Engineer: What is the starting design, and how does it sit on its target?

Analyst: It is an antibody Fv on a helical surface of a CFEM domain-containing protein. Structures and shifts in binding here are all predictions, not measurements.

Engineer: The target sequence is: MKLTTLLAVTLATLAASQTINDVPKCAIPCLDDAIKSKTSCDVKDYKCVCKKENFRKVQGAATACVVQKCGSDVALQQVLPATRKLCAAQ

The starting Fv, numbered sequentially along each chain, is: VH: QVQLVESGGGVVQPGRSLRLSCAASGFTFSSYDMHWVRQAPGKGLEWVAVIDDDGTMKYYTDSVKGRFTISRDNSKNTLYLQMNTLRAEDTAVYYCARQHDEGADKFLIAMGVWGKGTTVTVSS VL: DIQMTQSPSSLSASVGDRVTITCRASQSSYSPVNWYQQKPGKAPKLLIYANKYLQSGVPSRFSGSGSGTDFTLTISSLQPEDFATYYCQQNHEFIVTFGGGTKVEIK

Predicted structure:
Amino acid sequence: MKLTTLLAVTLATLAASQTINDVPKCAIPCLDDAIKSKTSCDVKDYKCVCKKENFRKVQGAATACVVQKCGSDVALQQVLPATRKLCAAQ
Amino acid sequence: QVQLVESGGGVVQPGRSLRLSCAASGFTFSSYDMHWVRQAPGKGLEWVAVIDDDGTMKYYTDSVKGRFTISRDNSKNTLYLQMNTLRAEDTAVYYCARQHDEGADKFLIAMGVWGKGTTVTVSS
Amino acid sequence: DIQMTQSPSSLSASVGDRVTITCRASQSSYSPVNWYQQKPGKAPKLLIYANKYLQSGVPSRFSGSGSGTDFTLTISSLQPEDFATYYCQQNHEFIVTFGGGTKVEIK
């Protein structure tokens, strides 16, 4: 395994960690519960979660919880953009 | 410039079939989830079905499951509703609607663009 | 599934009146609510999305508020062109529900 391959894996992991940190903390339990209930993905496996079918199920199941825990303004202005950015990095 | 135009409505007997079409123009049709919404004479709006942007996910109101099929042809910019085993309670104006796009994610379902509707009458 | 109950089912008001329409969800889903206007013989038009955000081109006399199970649409000064039926709408995941509508008649 070459140094380039190891660096690529490390950078991808750091990018995913930084992007999830941009997701407001109030939304994290909502997203984790939706991932567990609507997909077969591990909660931290964002490559799995961000596949179209999985992500749409997660968003659908998490919406009410995110609005309850974060409020509709934070949900629209912070949670939605941050989850888009998280999935774009995958 | 954005436009949705429904067609295929008419008068049919119970148990018959109709296929509705909705021609889209003025936007990238393949980027949007699409809906059918109906309104019986003198009544309120009733959501019928949704299909996602590439056609892989479809959802229906309970009263039409097993009888209606939503579909799309992105190469023709056209949405369809195949209505089988029609009943009197299916009599309505049928609207085609485009989901409001906040980044193509399904966080909110709002319908920002509507066609003018096509009338389906199911009567003996 | 969530049922949406609008009240009143109809009302009459004068030009310049403040009009308030309410929508109640059968259970607290915390999903945002959208509002539509429909004039006789015409398709619905989105007015407000996500409880309170005005759709482009909608006059500022329209406003929305609410959370939990109770949501309102307010017209601060009713105009002759506001004669219409108004619908609230919510979704739970991918299933969409409309309220029964409120007909606003100008006296």
């Amino acid at each position: 395994m070459k140094l380039t391959t190891l660096l690529a894996v490390t950078l991808a992991t750091l990018a995913a960690s930084q992007t999830i940190n941009d997701v407001p903390k109030c939304a994290i339990p909502c997203l984790d519960d939706a991932i567990k209930s609507k997909t077969s993905c591990d909660v931290k496996d964002y490559k799995c979660v961000c596949k179209k079918e999985n992500f749409r199920k997660v968003q659908g199941a998490a919406t009410a919880c995110v609005v309850q825990k974060c409020g509709s303004d934070v949900a629209l202005q912070q949670v939605l953009p941050a989850t888009r950015k998280l999935c774009a990095a995958q | 410039q954005v436009q949705l135009v429904e067609s295929g409505g008419g008068v049919v007997q119970p148990g018959r079939s109709l296929r509705l079409s909705c021609a889209a123009s003025g936007f990238t049709f393949s980027s949007y989830d699409m809906h059918w919404v109906r309104q019986a004479p003198g009544k309120g709006l009733e959501w019928v079905a949704v299909i996602d942007d590439d056609g892989t996910m479809k959802y229906y109101t309970d009263s039409v499951k097993g009888r209606f099929t939503i579909s799309r042809d992105n190469s023709k910019n056209t949405l369809y509703l195949q209505m089988n085993t029609l009943r009197a309670e299916d009599t309505a104006v049928y609207y085609c609607a485009r989901q409001h796009d906040e980044g193509a994610d399904k966080f909110l379902i709002a319908m920002g663009v509507w066609g003018k509707g096509t009338t389906v009458t199911v009567s003996s | 599934d969530i049922q949406m109950t609008q009240s009143p089912s109809s009302l009459s008001a004068s030009v310049g009146d403040r009009v308030t329409i309410t929508c109640r969800a059968s259970q607290s889903s915390y999903s945002p609510v959208n509002w539509y206007q429909q004039k006789p013989g015409k398709a619905p038009k989105l007015l407000i999305y996500a409880n309170k955000y005005l759709q482009s081109g909608v006059p500022s006399r329209f406003s929305g508020s609410g959370s939990g199970t109770d949501f309102t649409l307010t017209i601060s000064s009713l105009q002759p062109e506001d004669f219409a039926t108004y619908y609230c709408q919510q979704n739970h995941e991918f299933i969409v529900t409309f309220g029964g509508g409120t007909k606003v008649e100008i006296k």

Which residues meet?

Analyst: VH D33, D52, D53 and D54 form salt bridges with a basic patch, target K52 and R56. In CDR-H3, VH F107 lies against target T63, A75, L76 and L80. VL Y30 covers target A64, V67 and Q68, while VL K52 pairs with target D73 and VL E93 with target K38.

Engineer: What does VL Y53R do?

Analyst: It ranks worse. This CDR-L2 tyrosine hydrogen-bonds to target D73 and rests on L76. Arginine might seem suited to an aspartate, but the candidate has no reliable placement, so its contacts are unknown.

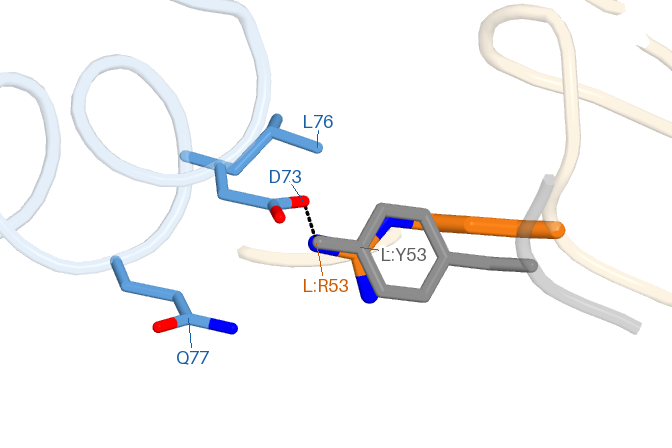
VL Y53R is shown near target D73, L76 and Q77, with the old side chain gray, the new one orange and target residues blue. The close-ups each come from a single predicted structure, whose polar contacts are dashed; some don't hold up in repeat predictions, and the text doesn't count them.

Engineer: And VH E102K, in CDR-H3?

Analyst: The ranking is about the same. Neither side chain keeps in contact with the target, which probably lets the charge reversal pass.

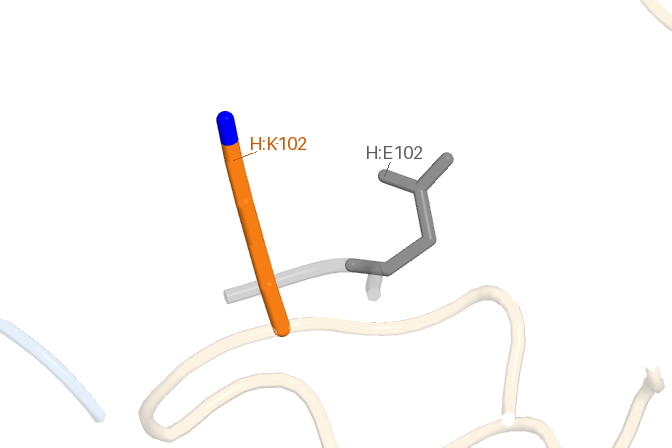
VH E102K is shown with the old binder overlaid on the new pose and no target residue close enough to draw.

Engineer: What about VL S31D, in CDR-L1?

Analyst: It ranks about level. Serine grazes target A64, and aspartate only brushes T63 and A64.

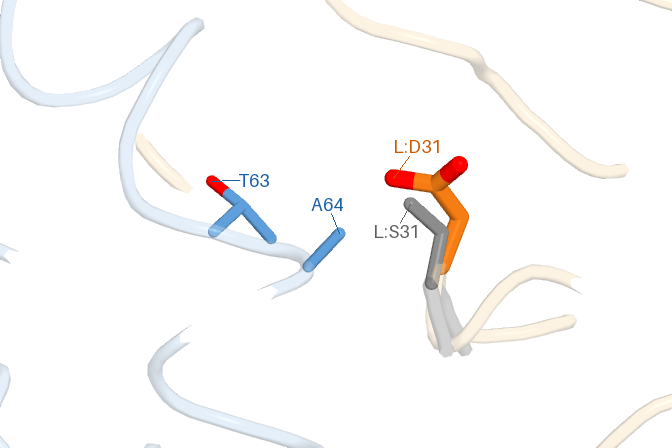
VL S31D is shown beside target T63 and A64.

Engineer: How does VH T56A fare?

Analyst: Much like the working design. Neither residue at this CDR-H2 position engages the target steadily, though VL Y30 loses its packing on target A64.

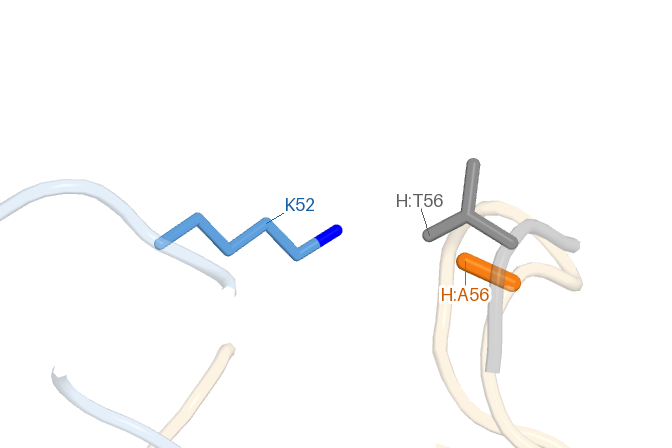
VH T56A is shown with target K52.

Engineer: What happens with VH K106S?

Analyst: It ranks better and becomes the working design. The CDR-H3 lysine presses against target R56, positive beside positive. Serine hydrogen-bonds to the backbone of target R56 and G60, and its own backbone bonds to Q59. VH A104 now packs on target R56, VH D105 bonds to target Q59, and VL A50 meets target L76. Removing the repulsion probably lets the loop settle against the helix.

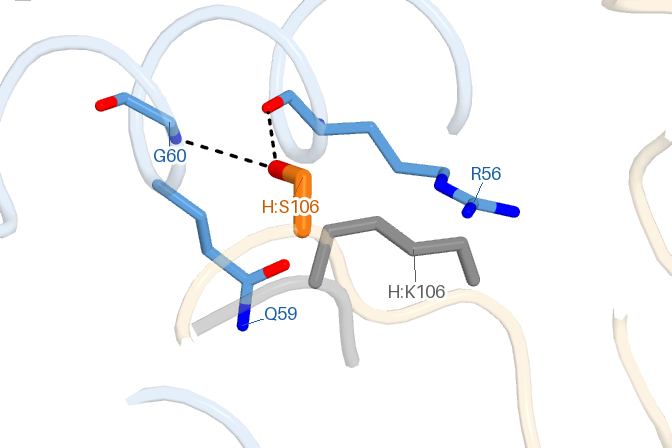
VH K106S is shown with target R56, Q59 and G60.

Engineer: And VH D52S, in CDR-H2?

Analyst: The ranking hardly moves. Aspartate bridges to target K52 and R56, whereas serine just skims R56. The neighboring aspartates may supply enough negative charge.

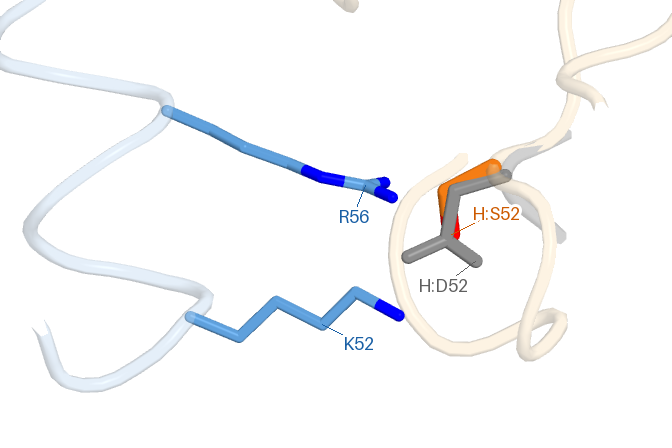
VH D52S is shown with target K52 and R56.

Engineer: What if VH D54Q, VL Y53N and VL F94Y come together?

Analyst: That candidate ranks far worse, with no dependable pose. The original residues provide, respectively, a salt bridge to target K52, contacts with target D73 and L76, and packing on target R56. The loss cannot be assigned to one change.

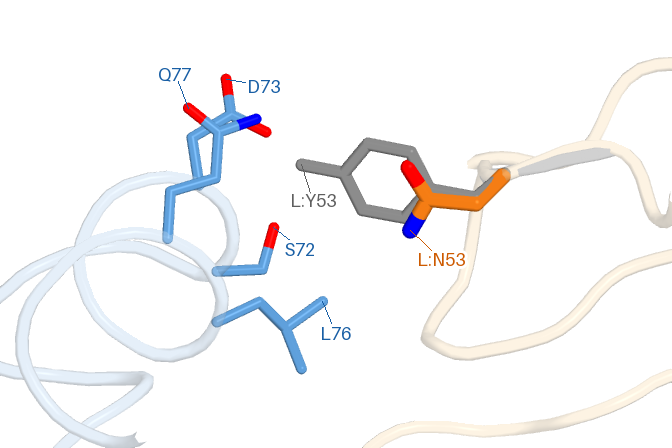
VL Y53N, laid onto the earlier design's pose, is shown with target S72, D73, L76 and Q77.

Engineer: How about VH F107L with VL K52R and VL E93L?

Analyst: Far worse, and its position on the target is uncertain. VH F107 spreads over target Q59, T63, A75, L76 and L80, and leucine offers less surface. VL R52 retains the charge that pairs with target D73, but VL L93 cannot bridge to target K38. Any of them could contribute.

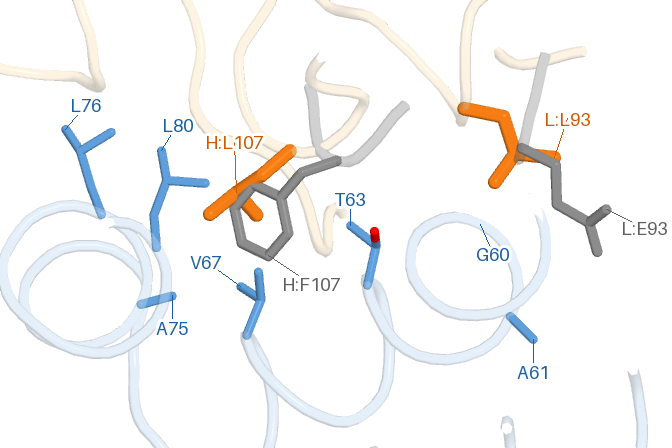
VH F107L and VL E93L are shown with target G60, A61, T63, V67, A75, L76 and L80.

Engineer: What does VL Y53R do now that VH S106 is present?

Analyst: It ranks worse here too. Arginine lies on target L76 and Q77 without replacing the hydrogen bond to D73. VL P32 also loses target V67, and VL E93 its bridge to target K38. Tyrosine's shape seems to matter more than an opposite charge.

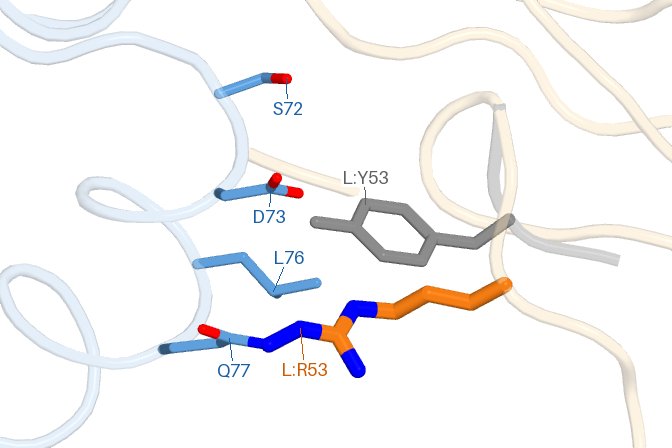
VL Y53R is shown with target S72, D73, L76 and Q77.

Engineer: And VH D105M, in CDR-H3?

Analyst: This ranks worse. Aspartate hydrogen-bonds to target Q59 and bridges to R84, while methionine merely leans on R84. New packing between VH D54 and target K52 apparently cannot offset those polar losses.

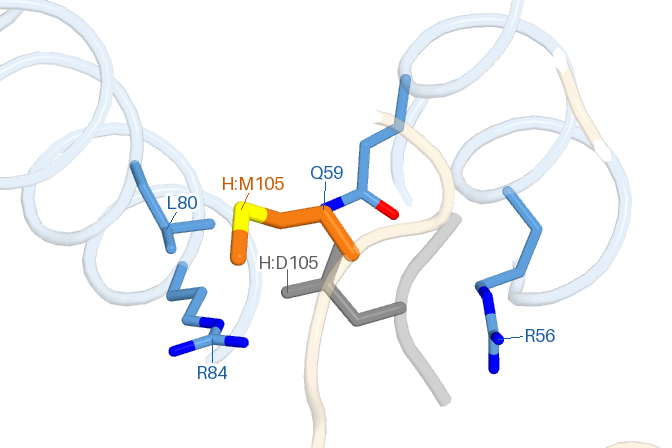
VH D105M is shown with target R56, Q59, L80 and R84.

Engineer: What comes of combining VH D54I, F107L and L108T?

Analyst: The candidate ranks far worse and finds no trustworthy pose. It removes a charge facing target K52 and the ring lying on target T63 and A75, while VH L108 has no stable target contact to lose. VH F107L is common to two poorly ranked combinations, but neither isolates it.

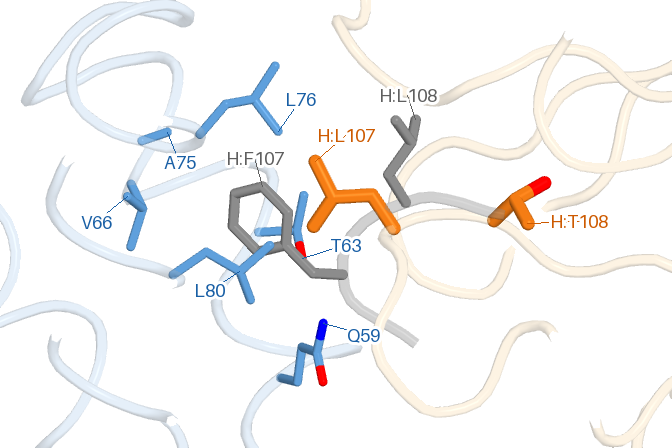
VH F107L and L108T are shown with target Q59, T63, V66, A75, L76 and L80.

Engineer: How does VH D54Y do alone?

Analyst: Worse than the working design. Its salt bridge with target K52 gives way to simple packing, although VH F107 gains target V67. This suggests the CDR-H2 position needs its charge.

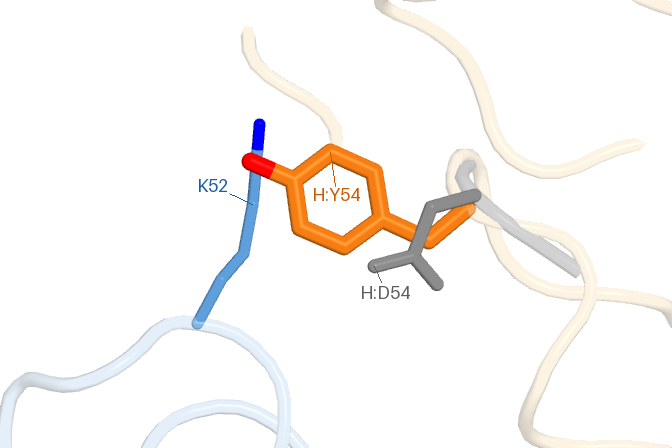
VH D54Y is shown with target K52, the old binder overlaid on the new pose.

Engineer: What about VL Y30F, in CDR-L1?

Analyst: It ranks roughly the same. Both rings sit on target A64 and Q68, so the hydroxyl looks dispensable. VL A50 loses contact with target L76 at no evident cost.

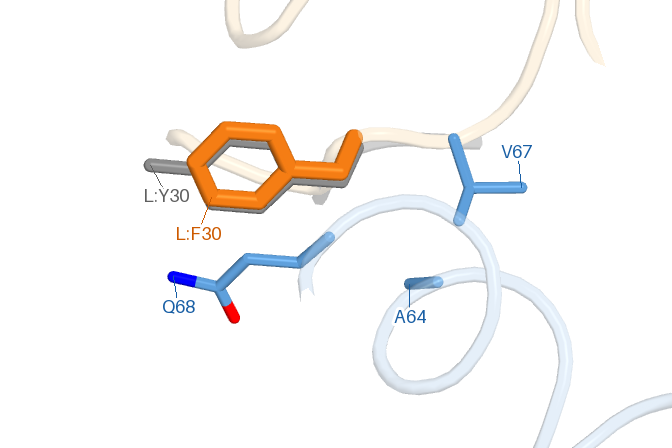
VL Y30F is shown with target A64, V67 and Q68.

Engineer: And VH H100R, VH A110L and VL S31N together?

Analyst: They rank far better, and all three enter the working design. VL N31 packs on target A64, which serine only grazes. The two CDR-H3 positions have no lasting target contact before or after. They might shape the loop, but the contacts do not explain so large a gain, and no single change can be credited.

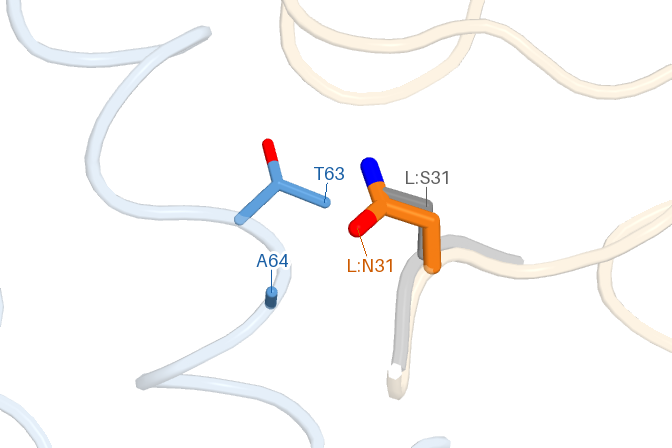
VL S31N is shown with target T63 and A64.

Engineer: What does VL Y30G do?

Analyst: It ranks worse. Tyrosine covers target A64, V67 and Q68, whereas glycine, with no side chain, scarcely reaches A64 and V67. Lost packing is the likely cost.

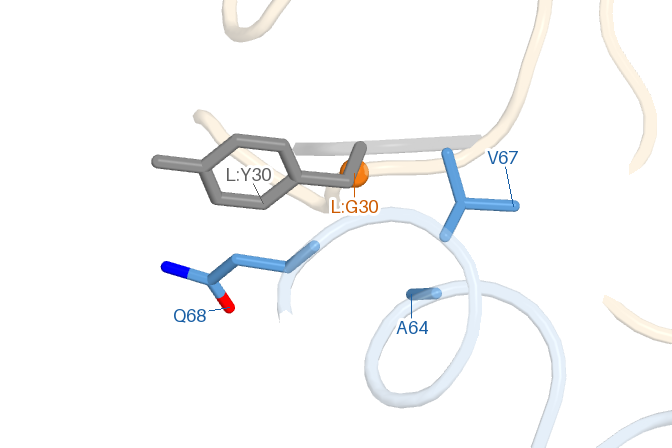
VL Y30G is shown with target A64, V67 and Q68.

Engineer: And VL E93W, in CDR-L3?

Analyst: The result ranks far worse, with no credible placement. Glutamate bridges to target K38 and fits against G60 and A61. Tryptophan removes the charge and may be too bulky so close to the helix.

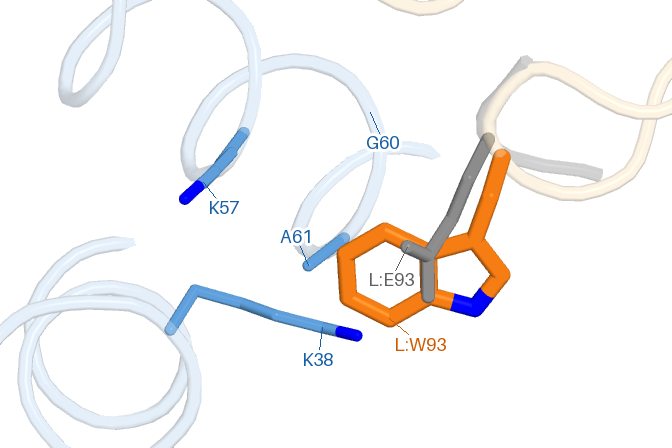
VL E93W, laid onto the earlier design's pose, is shown with target K38, K57, G60 and A61.

Engineer: How does VH D52R compare?

Analyst: It ranks far worse, and the pose is unresolved. Aspartate pairs with target K52, while arginine would bring a long, positive side chain to the basic patch. Since serine is tolerated, repulsion or crowding is a likelier cause than the missing salt bridge.

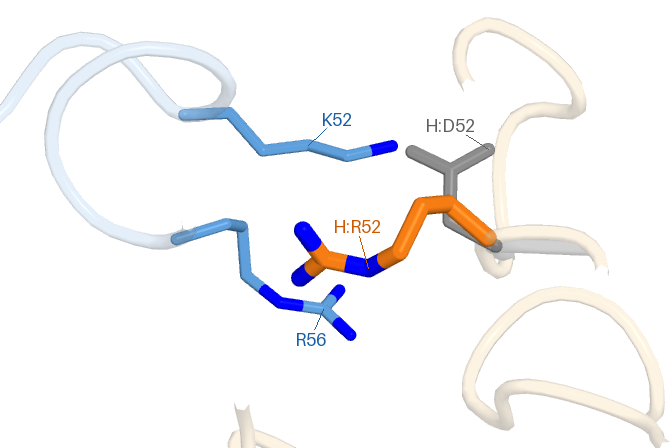
VH D52R, laid onto the earlier design's pose, is shown with target K52 and R56.

Engineer: What about VL Y30I?

Analyst: That ranks worse. Isoleucine only brushes target A64, giving up tyrosine's packing on V67 and Q68. Taken with phenylalanine and glycine, this suggests a broad ring matters more than hydrophobicity alone.

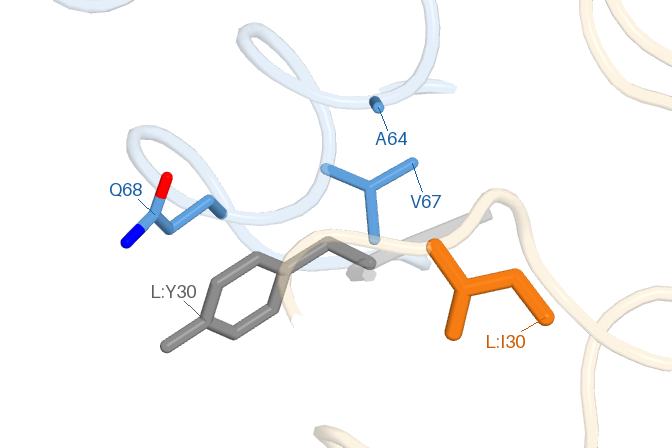
VL Y30I is shown with target A64, V67 and Q68.

Engineer: Which design is best overall?

Analyst: The one carrying VH H100R, K106S and A110L with VL S31N. It ranks far better than the start, and its predicted interface is moderately confident.

Its sequence is: VH: QVQLVESGGGVVQPGRSLRLSCAASGFTFSSYDMHWVRQAPGKGLEWVAVIDDDGTMKYYTDSVKGRFTISRDNSKNTLYLQMNTLRAEDTAVYYCARQRDEGADSFLILMGVWGKGTTVTVSS VL: DIQMTQSPSSLSASVGDRVTITCRASQSSYNPVNWYQQKPGKAPKLLIYANKYLQSGVPSRFSGSGSGTDFTLTISSLQPEDFATYYCQQNHEFIVTFGGGTKVEIK

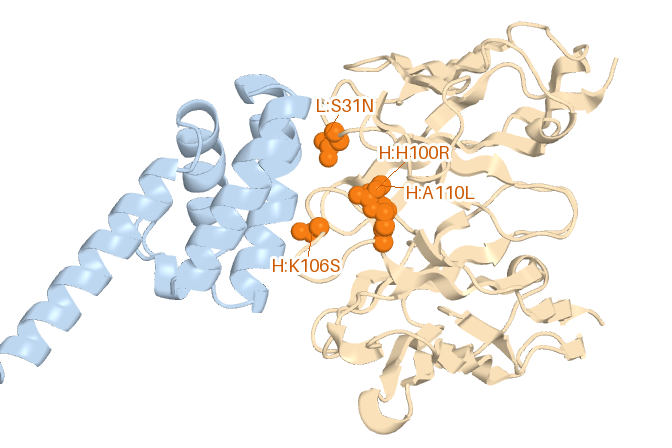
The whole final complex is shown with the target pale blue, the binder pale orange and side chains that differ from the start as orange spheres.

Engineer: So what does this target want from a binder?

Analyst: The predictions favor acidic residues facing target K52 and R56, especially VH D54, with serine acceptable at VH 52. They favor a small polar serine at VH 106, bonding to the target helix around Q59, and aspartate over methionine at VH 105. VH F107 is a central packing residue, though never changed alone.

In VL, they favor an aromatic ring at 30, tyrosine at 53 against target D73 and L76, and glutamate at 93 for target K38. VH R100, VH L110 and VL N31 are favored as a set. They disfavor positive charge beside the basic patch, arginine at VL 53, loss of the ring at VL 30, and hydrophobic replacements for the acids at VH 54, VH 105 and VL 93.